# Mutating a nanobody against UPF0301 protein CMQ55_02735

The target was UPF0301 protein CMQ55_02735 from a Gammaproteobacteria bacterium: MKSFKNKFLYFIEKVPGDFFSNTLIYLCEHDGNGAFGFIVNQPTDFTVSKFLSSIGSKSNNHITSFERLMRGGPVDLDKVFMLHNDRSISNANTSPLTDRLFLTSAPDVINSVNTNAGPNKFKLFLGYCGWSANQLESEIKNNSWHVIDANTDLIFDEPPHNLISAVSEDLGYDLSNISGESKKVH

The starting nanobody, numbered sequentially like the target, was: QVQLVESGGGSVQAGGSLRLSCAASGNVSTIQNFGWFRQGPGKEREGVASIVALYGITYYTDSVKGRFTISQDNAKNTIYLQMNSLKPEDTAMYFCAGMKGKGSSSNYQALFDYWGRGTQVTVSS

The two are predicted to dock like this:
Amino acid sequence: MKSFKNKFLYFIEKVPGDFFSNTLIYLCEHDGNGAFGFIVNQPTDFTVSKFLSSIGSKSNNHITSFERLMRGGPVDLDKVFMLHNDRSISNANTSPLTDRLFLTSAPDVINSVNTNAGPNKFKLFLGYCGWSANQLESEIKNNSWHVIDANTDLIFDEPPHNLISAVSEDLGYDLSNISGESKKVH
Amino acid sequence: QVQLVESGGGSVQAGGSLRLSCAASGNVSTIQNFGWFRQGPGKEREGVASIVALYGITYYTDSVKGRFTISQDNAKNTIYLQMNSLKPEDTAMYFCAGMKGKGSSSNYQALFDYWGRGTQVTVSS
Repeated sequence: MKSFKNKFLYFIEKVPGDFFSNTLIYLCEHDGNGAFGFIVNQPTDFTVSKFLSSIGSKSNNHITSFERLMRGGPVDLDKVFMLHNDRSISNANTSPLTDRLFLTSAPDVINSVNTNAGPNKFKLFLGYCGWSANQLESEIKNNSWHVIDANTDLIFDEPPHNLISAVSEDLGYDLSNISGESKKVH
Repeated sequence: QVQLVESGGGSVQAGGSLRLSCAASGNVSTIQNFGWFRQGPGKEREGVASIVALYGITYYTDSVKGRFTISQDNAKNTIYLQMNSLKPEDTAMYFCAGMKGKGSSSNYQALFDYWGRGTQVTVSS
């Protein structure tokens, strides 16, 4: 099986205004048991500071008031996740995705983001995108997603609203020109 | 199992307002995301608004931003859609839906596990 781990997935819109319209997903895992990733370009209406306050946590001085909590996907909307660049974070729920990109999952996110030496580049996500066995492969075969080599620095370095344009520039073609027919996914 | 029952639909002139209600019953605490969808004449069903039950984080499709407001009353297990400045193009059957957040699909509507039967909204010019 060819794995699409560490790729971007771009949703091929067929219905204007679909909730997945203009989504870019970073795919963290893809194997015979399924796939897992985050929408990286869709902020919520909460800042990170507002979100932390709503769950009774205090923001340290290093969390800016302008960082937005991201809509990571529709699965497990009671859980928060962090993509970040800090290899020194080594708690039980932190895993490397690449040599420069790390994932910290729900129980350890608050402690990891609030450390004095916490990550200087991060994004917080509410929920995630999940695929069961063989499902992502079927969706790609049915033209639901365009698979792209990921420049993961863009996840942190570009504003969410500019991320698709920045990826298009890296590719040398415009993702907004890609279209396809929506396929039923069950 | 969760049941969703919409009410509050009706006929109104353009520029008017309606408030839709969605009464949820059963294992409501399993719902992580509530949504309103609509289907106009000859059109595919589309998402309108959603609310993350635990945090109250909301989302709106562009065509209703600033005019519609989704909200929830946890004491009554009821989700509302306040629709202001209604236009003839808002004419549709409106459906309440609930998502447990355990499904997997690139088809967003397919992720919603529970659906109401709908309530009709008709906006005349």

Nothing here rests on a measurement; every structure and outcome was predicted.

## Candidate 1: Asn33→Glu/Tyr59→Gly

With the binder carrying Asn33→Glu/Tyr59→Gly, its predicted affinity rose. In CDR1, Asn33 had rested against the target's Leu77; Glu33 kept that contact and added a salt bridge to target Arg71. In CDR2, Tyr59 had made no lasting contact, and Gly59 only grazed target Phe19. The charge pairing may have helped, although neither mutation was tried alone. This candidate became the parent.

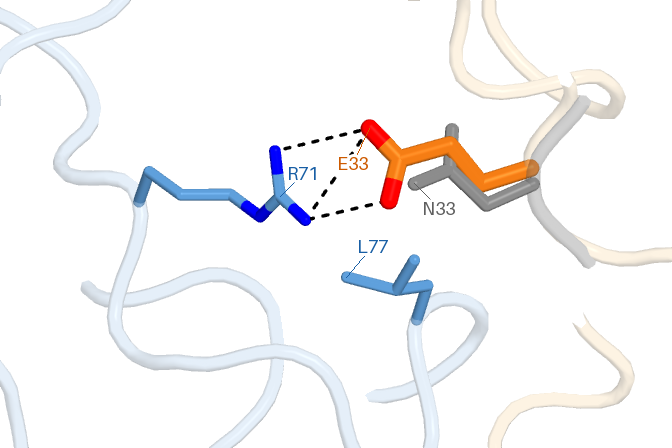
Asn33→Glu is shown with the old side chain gray, the new one orange, and target Arg71 and Leu77 blue. Throughout, dashed lines are the polar contacts of just the one model drawn; some don't hold up in repeat predictions, and the text doesn't count them.

## Candidate 2: Glu33→Lys/Val52→Leu

Relative to the parent, Glu33→Lys/Val52→Leu greatly weakened the modelled association. The salt bridge to target Arg71 disappeared, and the binder shifted. Leu52 in CDR2 kept valine's contact with target Leu77 and also reached Leu126. Repulsion between lysine and arginine was a plausible cause, as was the extra bulk at position 52. Neither mutation was kept.

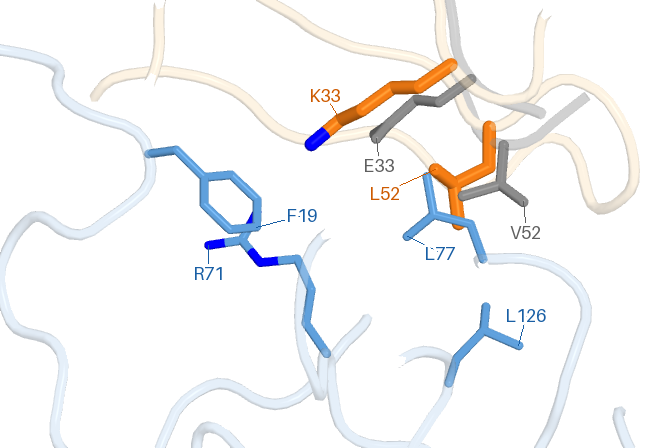
Glu33→Lys/Val52→Leu is shown with target Phe19, Arg71, Leu77 and Leu126.

## Candidate 3: Gln32→Ile/Gly101→Arg/Lys102→His

The affinity computed for Gln32→Ile/Gly101→Arg/Lys102→His trailed far behind the parent's. In the parent, Gln32 hydrogen-bonded to the target's Asp78 and Leu77 backbone, while CDR3 held target Asp76 through a Gly101 backbone hydrogen bond and a Lys102 salt bridge. The candidate could not be placed reliably and was dropped. Depriving this acidic loop of polar partners may have been responsible.

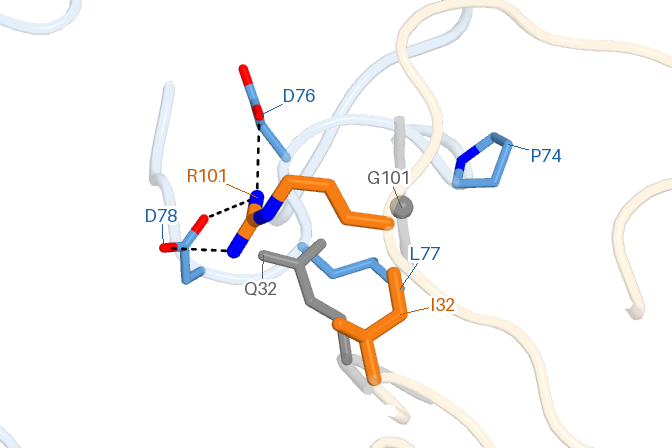
Gln32→Ile/Gly101→Arg is shown with target Pro74, Asp76, Leu77 and Asp78.

## Candidate 4: Ile57→Leu

Once Ile57→Leu was introduced, the nanobody was predicted to be a much weaker binder, and the parent stood. Either side chain at this CDR2 position lay against the target's Thr44 and Phe46, so the contacts did not explain the loss. Because the two residues are isomers, the result suggested sensitivity to where the side chain branches.

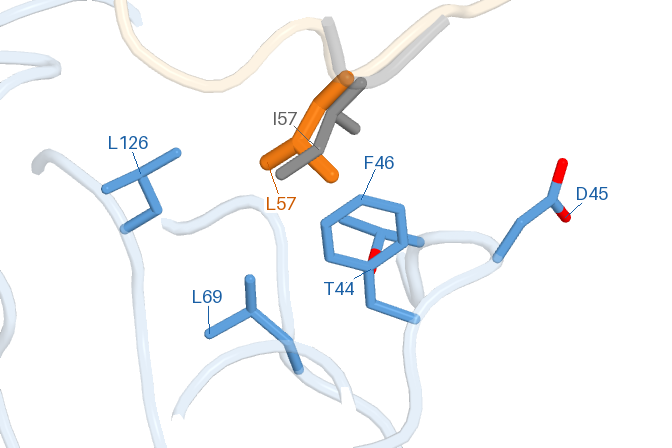
Ile57→Leu is shown with target Thr44, Asp45, Phe46, Leu69 and Leu126.

## Candidate 5: Ser104→Gly

With Ser104→Gly, binding was expected to be poorer. Ser104 in CDR3 had hydrogen-bonded to target Gln135 through both backbone and side chain, whereas glycine merely brushed target Gly130 and Gln135. Glycine has no hydroxyl and makes a loop more flexible, and either property could have loosened the contact. Serine stayed in the parent.

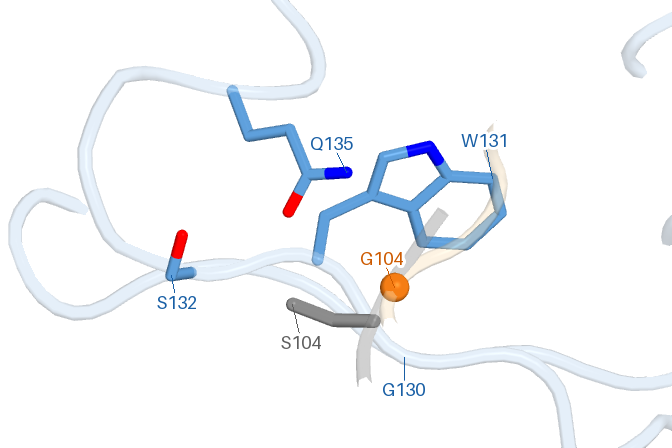
Ser104→Gly is shown with target Gly130, Trp131, Ser132 and Gln135.

## Candidate 6: Gln32→Val/Tyr108→Asp

For Gln32→Val/Tyr108→Asp, the predicted verdict on binding was severe impairment. The binder adopted a different pose, with Val32 against target Gly130 instead of Leu77 and Asp78. Tyr108 in CDR3 had leaned on the target's Phe19 and Phe20, but Asp108 only skimmed target Pro74. Hydrogen bonding and aromatic packing were lost together, so their costs could not be separated. The pair was discarded.

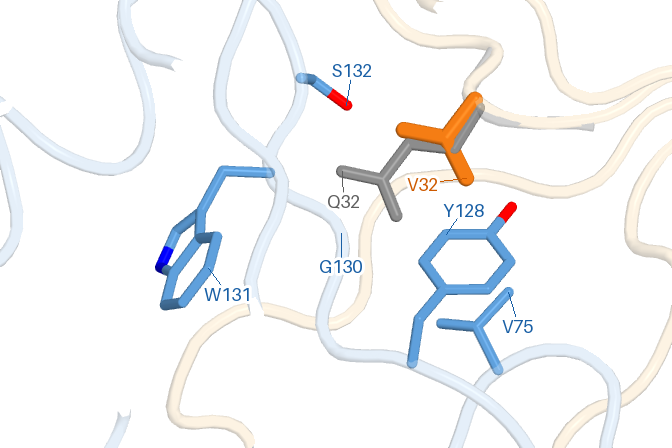
Gln32→Val is shown near target Tyr128, Gly130 and Trp131, with the old binder laid onto the new pose.

## Candidate 7: Gly103→Asp/Tyr108→His

When the binder carried Gly103→Asp/Tyr108→His, its computed affinity fell, and the parent was retained. Asp103, like glycine, hardly met target Val75. The pose shifted, and His108 lay against target Trp145 rather than Phe19 and Phe20. Leaving those rings may have outweighed gains elsewhere, such as binder Ser50 reaching target Phe19, though the added charge could also have mattered.

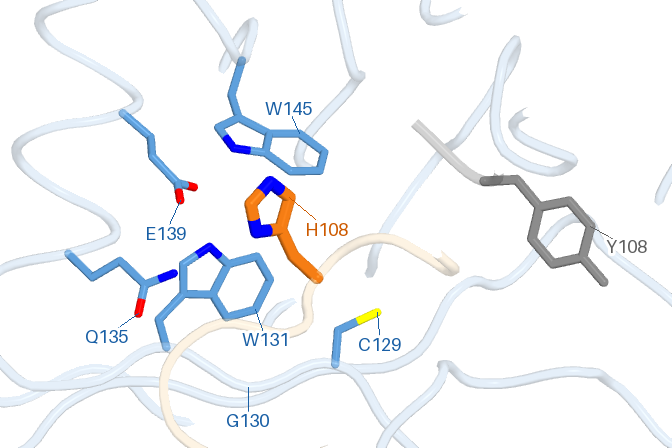
Tyr108→His is shown near target Trp131, Glu139 and Trp145, with the old binder laid onto the new pose.

## Candidate 8: Gln32→Val/Leu111→Met

Compared with the parent, Gln32→Val/Leu111→Met sharply weakened the predicted association and was set aside. Val32 lost glutamine's hydrogen bonds to target Leu77 and Asp78 and scarcely reached Leu77 at all. Met111 in CDR3 sat against target Pro74, just as leucine had. The contacts therefore pointed to position 32 as the likelier cause, since valine is short and has no polar group.

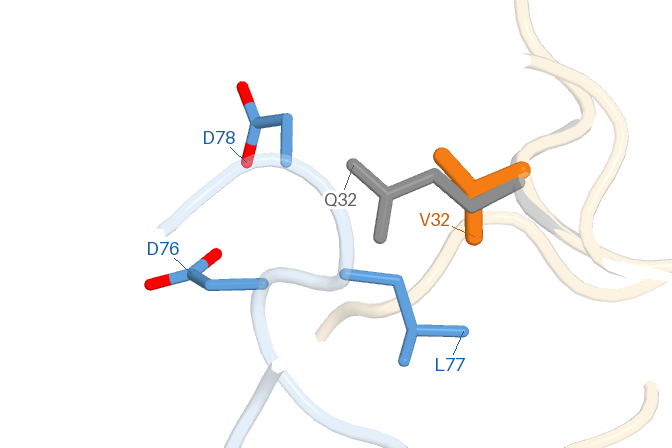
Gln32→Val is shown with target Asp76, Leu77 and Asp78.

## Candidate 9: Leu54→Ile/Tyr55→Gly

The modelled affinity conferred by Leu54→Ile/Tyr55→Gly fell far short of the parent's. In the parent's CDR2, Leu54 touched target Asp78, and Tyr55 nestled against target Phe51, Ile55 and Leu126. No dependable arrangement emerged for the candidate, which was dropped. Removing the ring probably left that hydrophobic patch uncovered, although a contribution from Ile54 could not be excluded.

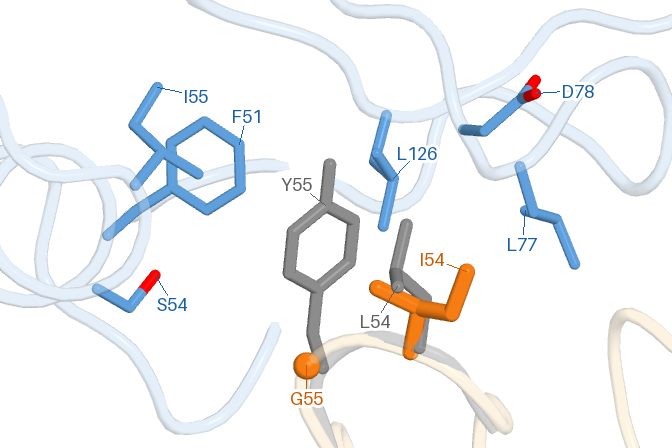
Leu54→Ile/Tyr55→Gly is laid onto the earlier design's pose, near target Phe51, Ile55, Asp78 and Leu126.

## Candidate 10: Gln32→Val/Val52→Phe/Tyr55→Ile

With Gln32→Val/Val52→Phe/Tyr55→Ile in place, the nanobody became a far weaker binder in the prediction. The mutations removed Gln32's hydrogen-bonding amide and Tyr55's ring, and put a bulky group where Val52 had met target Leu77. The resulting complex was too uncertain to interpret, so no single mutation could be blamed. None was carried forward.

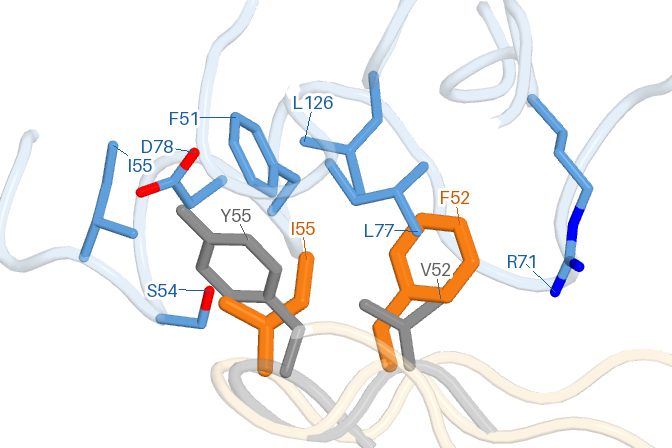
Val52→Phe/Tyr55→Ile is shown with target Phe51, Ile55, Leu77 and Leu126.

## Candidate 11: Ser104→Thr

With Ser104→Thr, binding was expected to be better. Serine had hydrogen-bonded to target Gln135. Threonine kept the backbone bond to that residue, bonded to target Gly130 through both backbone and hydroxyl, and fitted against target Pro74, Cys129, Gly130 and Trp131. Binder Ser106 also engaged target Glu139, although Gly101 lost its bond to target Asp76. Threonine's extra methyl group apparently added packing while preserving a small, polar side chain. This candidate became the parent.

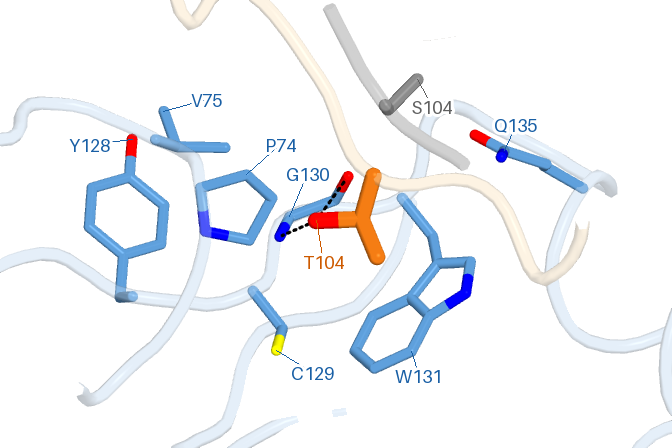
Ser104→Thr is shown with target Pro74, Cys129, Gly130, Trp131 and Gln135.

## Candidate 12: Ile57→Val

The computed verdict on Ile57→Val was impaired binding. Valine retained the contacts with target Thr44 and Phe46 and added Leu126. Elsewhere, binder Tyr55 gained a hydrogen bond to the target's Asp78 backbone, while Gln32 lost touch with target Asp76. These changes offered no clear explanation. Isoleucine, now favored over both of its close relatives, was kept.

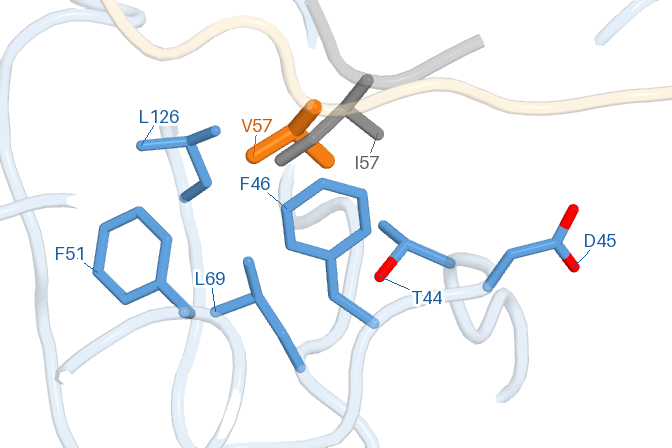
Ile57→Val is shown with target Thr44, Phe46, Phe51 and Leu126.

## Candidate 13: Glu33→Leu/Tyr55→Leu

In a binder carrying Glu33→Leu/Tyr55→Leu, predicted affinity declined, so the parent remained. Leu33 still met target Leu77 but could not form the salt bridge to Arg71. Binder Leu55 reached target Phe51 and Leu126 but, unlike tyrosine, missed target Ile55. Incomplete coverage of the hydrophobic patch was a plausible cause, though this pair did not isolate it.

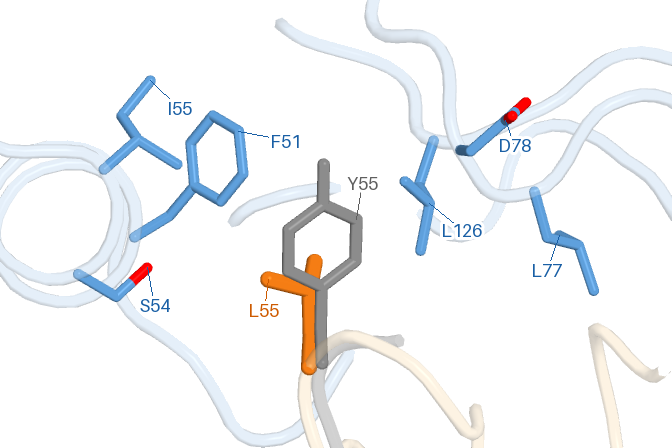
Tyr55→Leu is shown with target Phe51, Ile55 and Leu126.

## Candidate 14: Glu33→Leu/Gly103→Lys/Leu111→Met

Relative to the parent, Glu33→Leu/Gly103→Lys/Leu111→Met strengthened the modelled association, and all three mutations passed into the new parent. Met111 extended beyond leucine's contact with target Pro74 to reach Phe19 and Phe20; its flexible, sulfur-containing side chain suits aromatic surfaces. Lys103, like glycine, made only glancing contact, and binder Gly101 regained its backbone bond to target Asp76. Leu33 again gave up the salt bridge, which was evidently dispensable.

The broader packing of Met111 may have driven the gain, but it was not tested alone. The result also strengthened the suspicion that Val32 had hurt candidate 8 and Leu55 candidate 13.

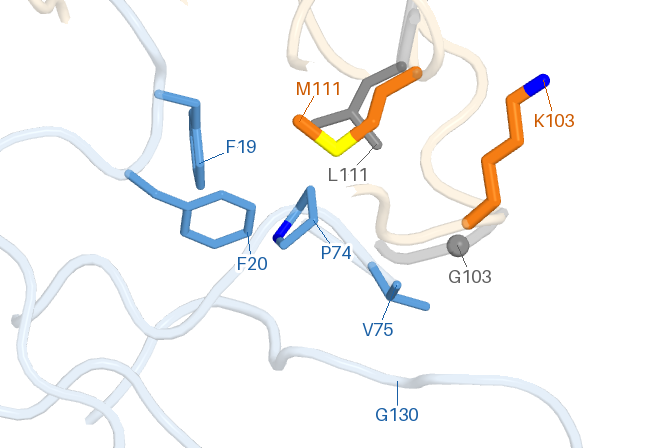
Gly103→Lys/Leu111→Met is shown with target Phe19, Phe20, Pro74, Val75 and Gly130.

## Candidate 15: Leu33→Ala

The affinity predicted for Leu33→Ala roughly equalled the parent's. Alanine gave up most of leucine's contact with target Leu77, but binder Val52 came to rest on that residue and perhaps compensated. Position 33 thus appeared not to need a large side chain. With no clear gain, leucine was retained.

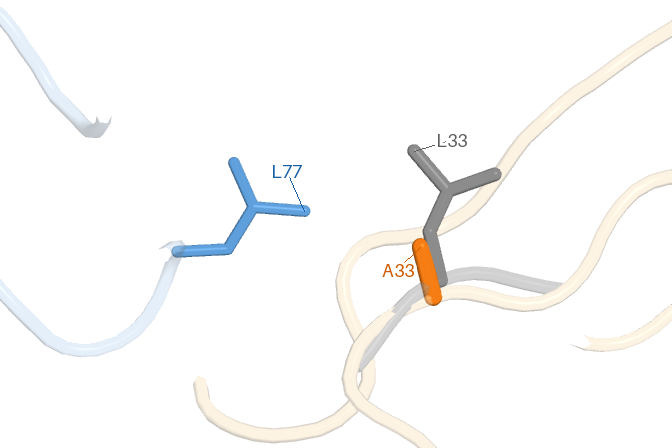
Leu33→Ala is shown with target Leu77.

## Candidate 16: Thr104→Leu/Ser105→Trp/Ser106→Glu

For Thr104→Leu/Ser105→Trp/Ser106→Glu, the modelled verdict was a large impairment of binding, and the parent stood. Leu104 exchanged threonine's hydrogen bonds and packing for a contact with target Ser132. Glu106 lost serine's contacts with target Glu139, Ser144 and Trp145, possibly repelled by Glu139. Where Ser105 had only skimmed the surface, Trp105 pressed against target Phe20, Ile25, Cys129, Trp131 and Trp145, and its backbone bonded to Gly130 and Gln135. Even this extensive contact apparently could not replace what the small neighbors had supplied.

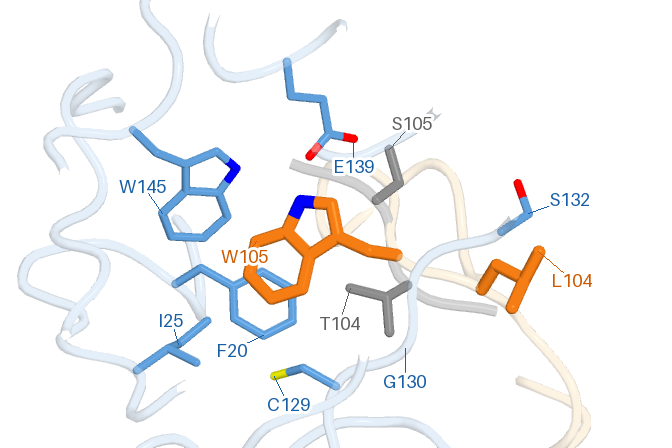
Thr104→Leu/Ser105→Trp is shown with target Phe20, Ile25, Cys129, Ser132 and Trp145.

## The resulting design

Candidate 14 was the best overall and was predicted to bind far better than the starting nanobody. It differed from the start by Asn33→Leu/Tyr59→Gly/Gly103→Lys/Ser104→Thr/Leu111→Met.

Its sequence was: QVQLVESGGGSVQAGGSLRLSCAASGNVSTIQLFGWFRQGPGKEREGVASIVALYGITGYTDSVKGRFTISQDNAKNTIYLQMNSLKPEDTAMYFCAGMKGKKTSSNYQAMFDYWGRGTQVTVSS

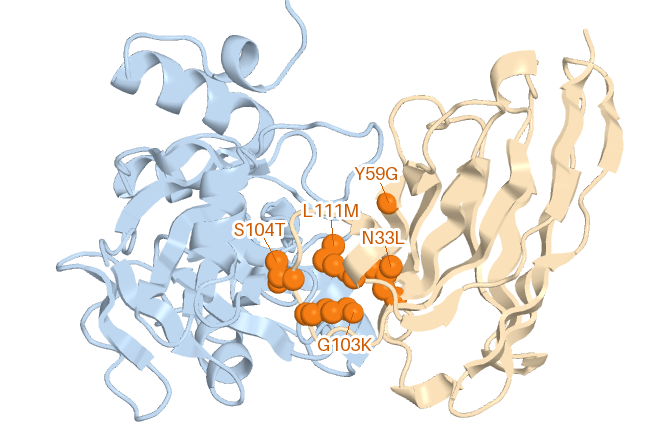
The whole final complex is shown with the target pale blue, the binder pale orange, and side chains that differ from the start as orange spheres.

## What this target wanted from a binder

The predictions favored polar partners for the target's Asp76–Asp78 loop, notably glutamine at binder position 32. In CDR2, they favored tyrosine at 55 over the target's Phe51, Ile55 and Leu126, and specifically isoleucine at 57 against target Thr44 and Phe46.

In CDR3, they favored threonine at 104, combining packing with hydrogen bonds around target Gly130. The preferred design also placed a small, polar Ser106 beside target Glu139, and Tyr108 and Met111 on the target's Phe19–Phe20 patch. Single mutations supported the preferences at 57 and 104; the others were inferred from combinations and contacts. Binder position 33 was more tolerant, accepting leucine or alanine without a salt bridge.

The predictions argued against aliphatic residues at binder position 32, replacing the tyrosines at 55 or 108, and even conservative swaps at 57. They also disfavored glycine at 104 and, less certainly, lysine facing target Arg71 or a run of larger side chains across binder positions 104–106.